# Substitutions in a minibinder against a DUF2867 domain-containing protein

The target was a DUF2867 domain-containing protein from Bacillales.

Target sequence, possibly a single domain of the protein: MKLIDKYLPRWDFAKCNQILLNNKEIPENSIMNHVDFGKSRIIRFLFFLRGLSTKKLNFDKALRAGFILLDQNKSEIVLGLIAQPWKLKGNIIHTTPSGFSEFDQSDFIKAAWNFRYEKKQDGLYLTTETRIHCTSKNAHKKFSIYWSFIGFFSGVIRNAMLKIIKSELSKDLV

Starting minibinder sequence: SEEEELEAFLAELEEQERRYRRARRRGGEEGEEEAEELEAEGFYQLFAMPAYYVYLRRKVLASRNPRLIRRFRRRF

Predicted complex (target, then binder):
Amino acid sequence: MKLIDKYLPRWDFAKCNQILLNNKEIPENSIMNHVDFGKSRIIRFLFFLRGLSTKKLNFDKALRAGFILLDQNKSEIVLGLIAQPWKLKGNIIHTTPSGFSEFDQSDFIKAAWNFRYEKKQDGLYLTTETRIHCTSKNAHKKFSIYWSFIGFFSGVIRNAMLKIIKSELSKDLV
Amino acid sequence: SEEEELEAFLAELEEQERRYRRARRRGGEEGEEEAEELEAEGFYQLFAMPAYYVYLRRKVLASRNPRLIRRFRRRF
């Protein structure tokens, strides 16, 4: 059972990307907690357009930004976010995993975002999924304006993140 | 109005960039902490920026206001 199903079993929007890893077995260390996404040329470029530094960009930085570490095991890490993404600062709600699950205030989105290892017949994959639940019709309307476009650009970002993680995991094979 | 919302959004982006540059120039423990907080806000915006780009581009172009269009193009 995926941990993301525990925290956001129903959603209005979702996107999924995956990458084939060089590893044959799920790594024992939680390297994903320490991966620096600022090594991606694409992510550096996006930060440059915002006039911001591409200093260490890891999951700790995401937690400082307001993402919630919902759950983690050997094969999956799940982050949550409660926000109004149509606003620059997002009106982000800081809460606990149970607070995320119970949150029902109108006019927000609840996002769940994971990275999960998946063994398939042709090898080990790393999969990332983003799920969005809108807590009202107004939130759904506002978010749907972005979704068709954000699916394309966020796919580029998701793939860049998968590539960085794959690269870091491959260093452990040497 | 939509134009006022667009102007407020662009002003916030410009202010965030000014605060960041000031914090970096100031330095020290306080300057580094403020810069790290602004970078964390930027991390959140990484996921929202493509959506904001599409939304803002459509509204800016529909406004036909050359001042807003120039400000938008400077950012994007």

All structures and binding effects described here, however reasonable they appear, were computed rather than measured.

## E39K and V54A

The first candidate combined E39K in helix 2 of the binder with V54A in helix 3, and it ranked lower than the starting design, which remained the baseline. One substitution reversed a charge and the other shortened a hydrophobic side chain. Neither design could be placed reliably on the target, so contacts offered no explanation.

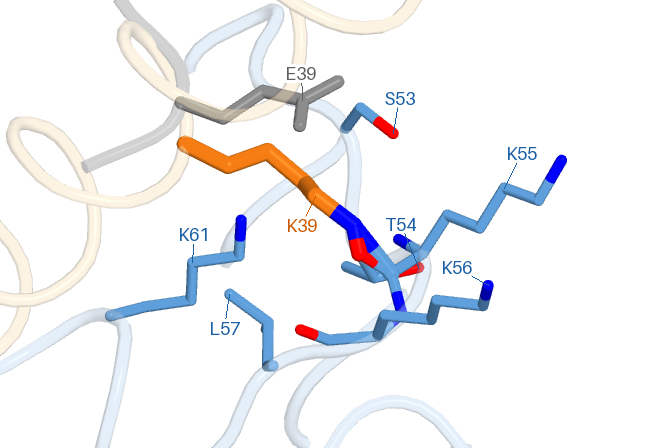
E39K near target K55, L57 and K61, with the old side chain in gray, the new one in orange and target residues in blue. These views use one predicted model apiece and draw its polar contacts as dashes; the description keeps to bonds found in a majority of the models.

## E39K

On its own, E39K also reduced predicted binding and was not kept. The charge reversal was therefore unfavorable even without V54A, although the binding geometry was still too uncertain to show why.

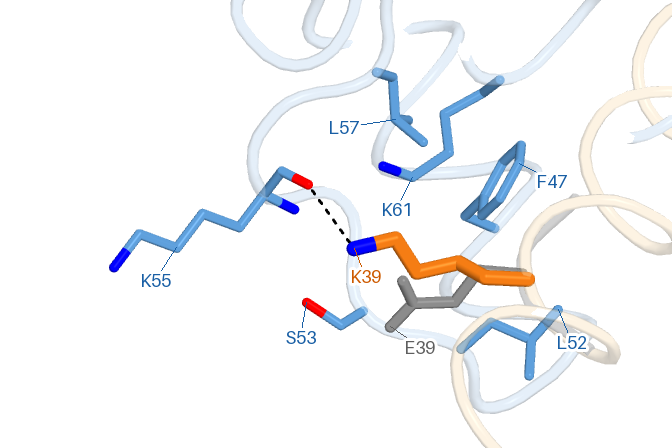
The E39K substitution with target F47, L52, K55 and K61.

## Y44V and P50V

A candidate carrying Y44V in helix 2 and P50V in helix 3 was inferior by the score and was discarded. Valine is β-branched and generally a mediocre helix former, which may have mattered, but no dependable model of the complex was available to locate the loss.

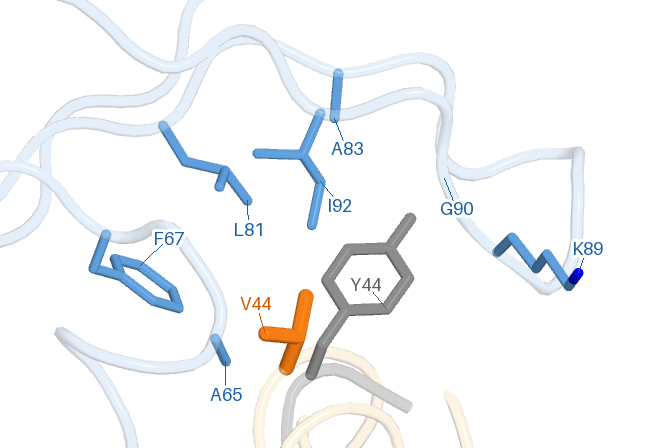
Y44V shown with target A65, F67, L81 and A83.

## Y55M

Y55M, in helix 3, left predicted binding essentially unchanged, and the starting design stayed as the baseline. Exchanging the aromatic ring for a flexible thioether side chain did not settle where the binder lay on the target.

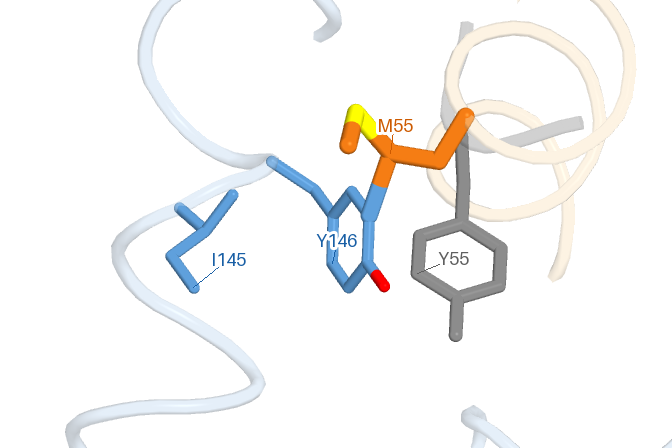
Y55M beside target I145 and Y146.

## F47L and A48F

The adjacent substitutions F47L and A48F, at the end of helix 2, improved predicted binding. The complex could now be modelled with confidence: binder L47 rested against target F67, W113 and M161, and binder F48 against target L81. Moving the aromatic ring along by one position plausibly fitted the helix end to this hydrophobic surface, although the two contributions could not be separated. Both substitutions entered the baseline.

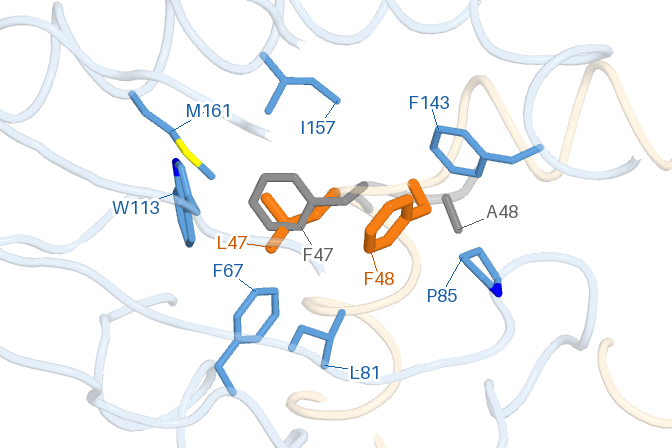
F47L and A48F among target F67, L81, W113 and M161.

## E33L

With E33L in helix 2, the candidate ranked about level with the baseline and was not adopted. Binder E33 had formed a salt bridge with target R64, whereas leucine found no lasting partner, suggesting that this ion pair was dispensable. Binder L47 also lost contact with target W113 and M161, and binder F48 with target L81. The contacts did not explain why these losses carried no evident cost.

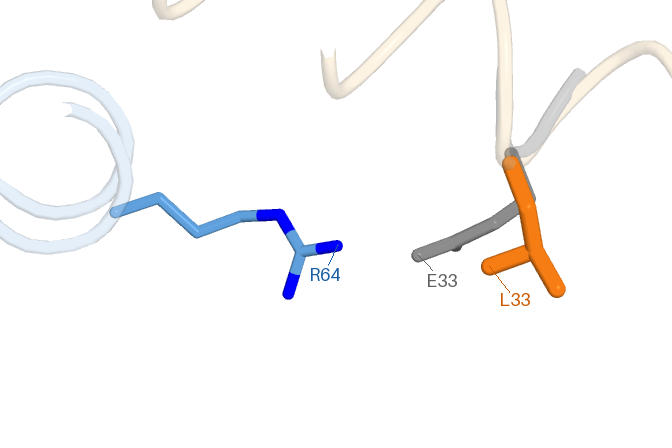
E33L and target R64.

## M49H

Predicted binding became much stronger with M49H, in the loop between helices 2 and 3. Methionine had made no consistent contact, whereas histidine formed a hydrogen bond to the backbone of target P85. Elsewhere, binder Y20 gained packing against target G51, and binder L56 against target L46 and R50. Binder F43 parted from target M161, and binder Q45 from target L88.

A directional bond from the imidazole ring may have anchored the loop and helped seat the neighboring helices, something the nonpolar methionine was poorly equipped to do. H49 was carried forward.

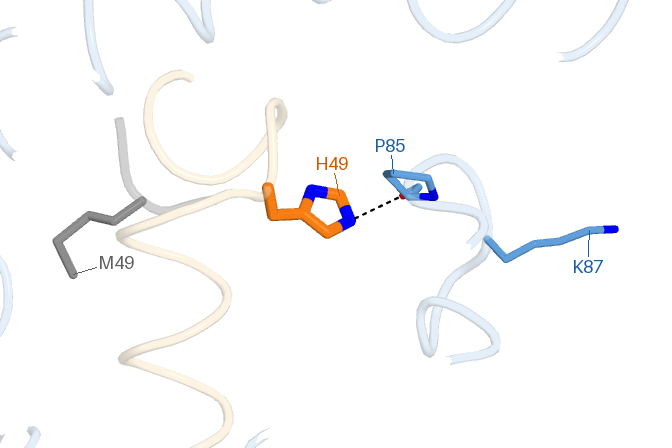
M49H near target P85 and K87, with the old binder superimposed on the new pose.

## Y52F and K59R

Two conservative substitutions in helix 3, Y52F and K59R, together weakened predicted binding, and neither was retained. Binder Y52 had lain against target R50 and F153, but phenylalanine kept only the R50 contact. Arginine at position 59 preserved the lysine's hydrogen bond to the backbone of target L49 while losing the packing against that residue.

Target R50 also lost its salt bridge and packing with binder E17 and its hydrogen bond with binder Q45. New contacts from binder L13 and H49 to target L88 apparently did not compensate. Disturbance around R50 was a plausible cause, though it could not be assigned to either substitution.

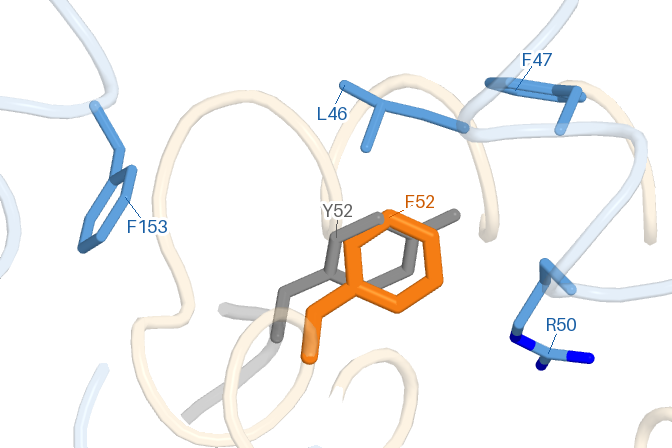
Y52F with target L46, F47, R50 and F153.

## G42A and R75L

The candidate pairing G42A in helix 2 with R75L in helix 4 was superior by the score. Glycine had only grazed target F47 and L52, whereas alanine packed against F47. Leucine at position 75 maintained the arginine's contact with target I42 and added target F45. Binder Y52 gained a hydrogen bond to target R50, binder E36 switched its salt bridge from target K61 to R64, and binder Y20 lost contact with target G51.

Alanine generally stabilizes a helix relative to glycine, and leucine suits a nonpolar patch better than a charged arginine does. Either or both could have produced the gain, and the pair joined the baseline.

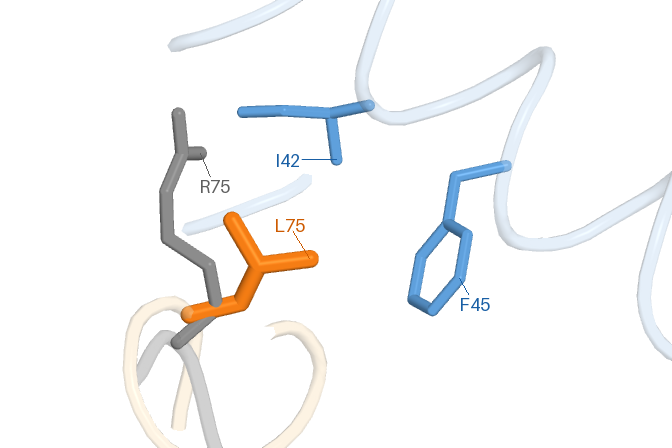
R75L next to target I42 and F45.

## R71L

R71L, one turn earlier in helix 4, ranked lower, so the arginine stayed. Both side chains packed against target F45, leaving the result unexplained by contacts. An exchange that had been part of an improvement at position 75 thus did not transfer to its neighbor.

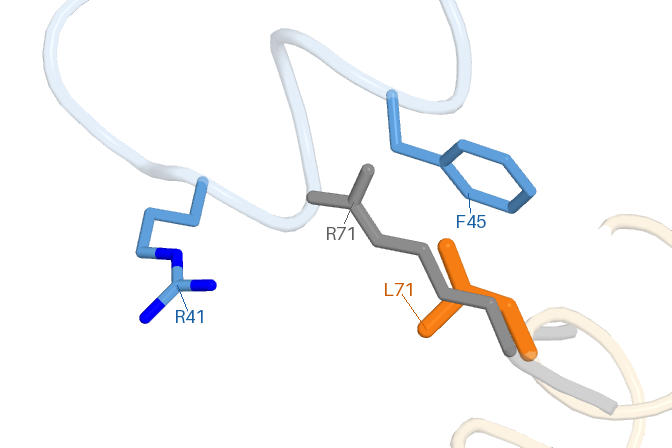
R71L with target R41 and F45.

## E17Y

In helix 1, E17Y greatly reduced predicted binding and was rejected. Glutamate had both packed against target R50 and formed a salt bridge with it. Tyrosine touched target R50 and G51 but could not supply the negative charge. The hydrogen bond from binder Y52 to target R50 also disappeared, as did the packing of binder F43 with target A62 and of binder K59 with target L49. Charge pairing appeared to be worth more here than added aromatic surface.

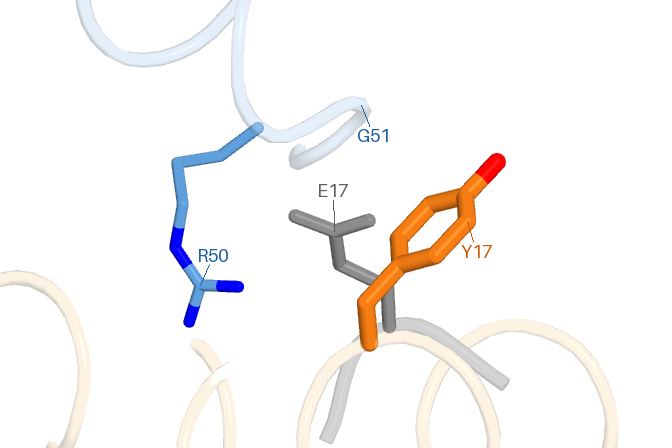
E17Y beside target R50 and G51.

## E37R and V60L

Combining E37R in helix 2 with V60L in helix 3 gave a candidate that ranked far below the baseline, and both were dropped. Binder E37 had no stable target contact, and the arginine merely brushed the like-charged target R64. Binder V60 had packed against target L49, which the larger leucine scarcely touched.

Further away, binder L47 lost its backbone hydrogen bond to target R158 and its packing with M161, and binder E2 left target I145. Charge repulsion or a poorer steric fit may have shifted the binder, but neither was tested alone.

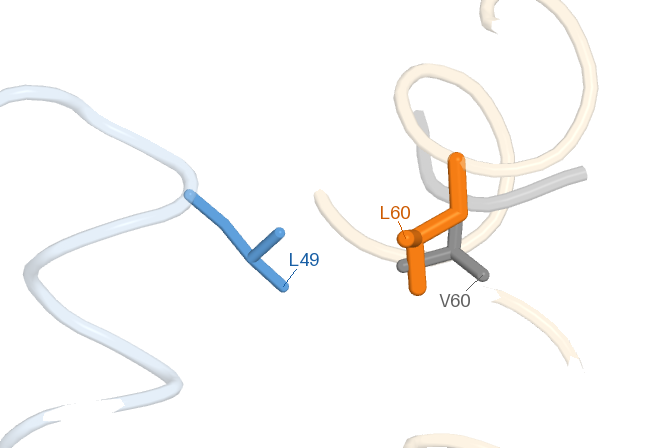
V60L and target L49.

## Q16L and H49S

Predicted binding was weaker with Q16L in helix 1 and H49S in the loop, and the baseline stood. Leucine gave up the glutamine's hydrogen bond to target R50 and made only marginal contact with target R50 and L52. Serine kept neither the hydrogen bond nor the packing of histidine with target P85, probably because it was too short. Binder Y52 also lost its hydrogen bond to target R50, and binder E2 and K59 their packing with target I145 and L49, respectively. The result agreed with the earlier benefit of H49, although Q16L may have shared the responsibility.

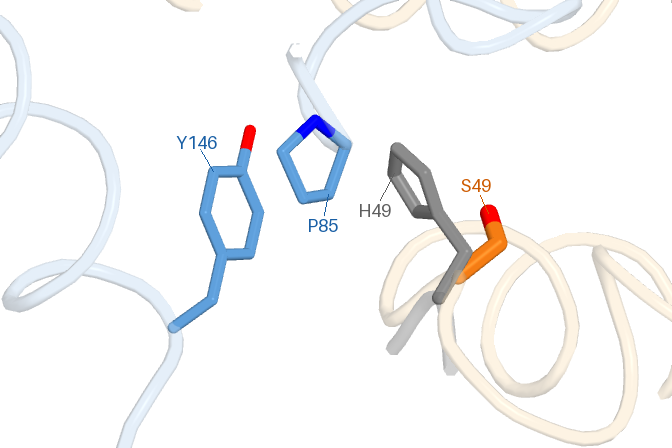
H49S shown with target P85 and Y146.

## E36D

E36D in helix 2 made no appreciable difference to predicted binding and was not carried forward. Glutamate had paired with target R64, and the shorter aspartate paired with both K61 and R64, while binder E2 lost contact with target I145. Either carboxylate seemed adequate beside this basic patch, and the added salt bridge brought no net advantage.

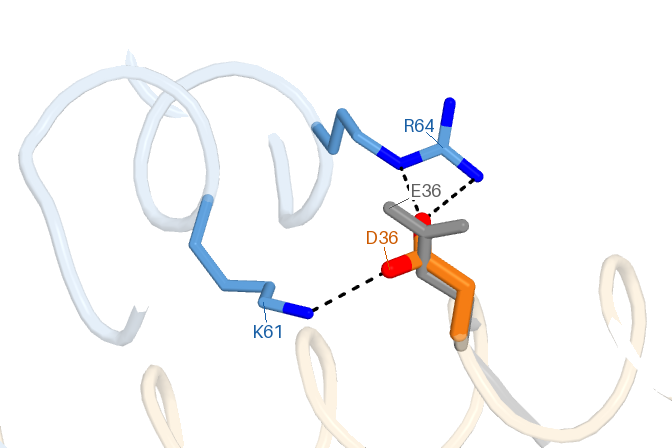
E36D with target K61 and R64.

## A8F and E17L

The helix 1 pair A8F and E17L was inferior by the score and was set aside. Binder A8 had lightly touched target L88, and phenylalanine, despite its size, made no persistent contact. Leucine at position 17 lay against target G51, giving up the glutamate's packing and salt bridge with R50.

Other contacts rearranged. Binder Y20 gained a hydrogen bond to target S53, binder E36 moved from target R64 to K61, binder E39 traded its salt bridge with target K61 for packing against target F47, and binder A40 left target A65. As with E17Y, removing the charge opposite R50 was a likely cause, though an effect of A8F could not be excluded.

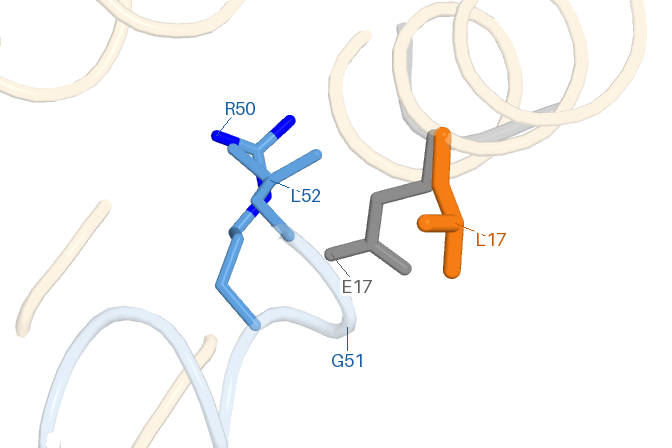
E17L near target R50, G51 and L52.

## F43A

F43A, in helix 2, made predicted binding much weaker and was not kept. The phenyl ring had packed against target L57, K61 and A62, whereas alanine made only glancing contact with target F47. Binder L46 lost contact with target I43. Binder L47 lost contact with target M161, and its backbone hydrogen bond moved from target R158 to S154. Removing the ring probably left a gap and unsettled the adjoining turn of the helix.

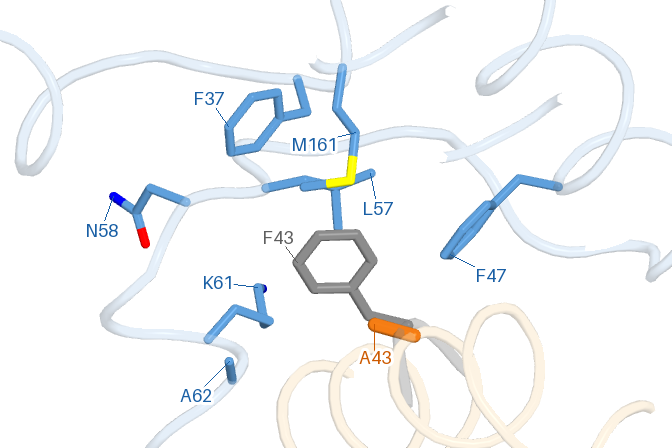
F43A among target F47, L57, K61, A62 and M161.

## The resulting design and the preferences of the target

The best design overall was the candidate that introduced G42A and R75L, which also carried F47L, A48F and M49H. It ranked far higher than the starting design, and its interface was predicted with confidence.

Final sequence: SEEEELEAFLAELEEQERRYRRARRRGGEEGEEEAEELEAEAFYQLLFHPAYYVYLRRKVLASRNPRLIRRFRRLF

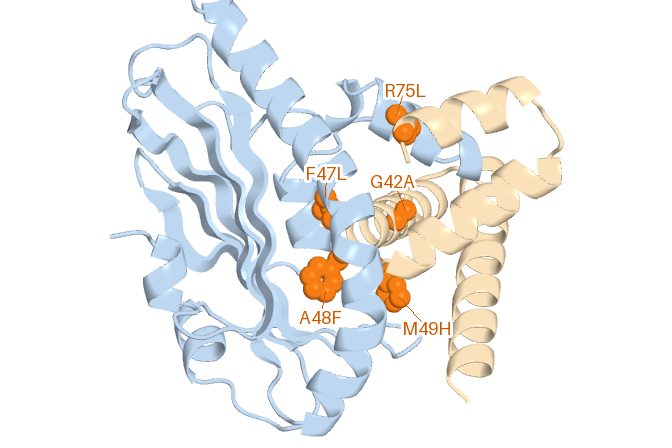
The whole final complex, with the target in pale blue, the binder in pale orange and the side chains that differ from the start as orange spheres.

The predictions favored a hydrophobic face on binder helix 2, with a small alanine at 42, a large ring at 43, leucines at 46 and 47, and a phenylalanine at 48 that met target L81, I109, A111, T130 and I132. Binder P50, L56, V60, F72, L75 and F76 extended this nonpolar surface over the target helices bearing F45, L49 and F153. Of these positions, only 43 was tested in isolation.

The favored polar groups had specific partners. Histidine at binder position 49 reached the backbone of target P85. Target R50 was best served by an acidic residue at binder position 17, accompanied by hydrogen bonds from binder Q16 and Y52. Carboxylates at binder positions 36 and 39 complemented target R64 and K61, with either glutamate or aspartate acceptable at 36.

On the binder, the predictions argued against truncating F43, replacing E17 with an uncharged side chain, reversing the charge of E39 or exchanging R71 for leucine. With less certainty, since the substitutions came in pairs, they also disfavored removing the hydrogen-bonding groups of Q16, H49 and Y52, placing a positive charge at 37 or enlarging V60.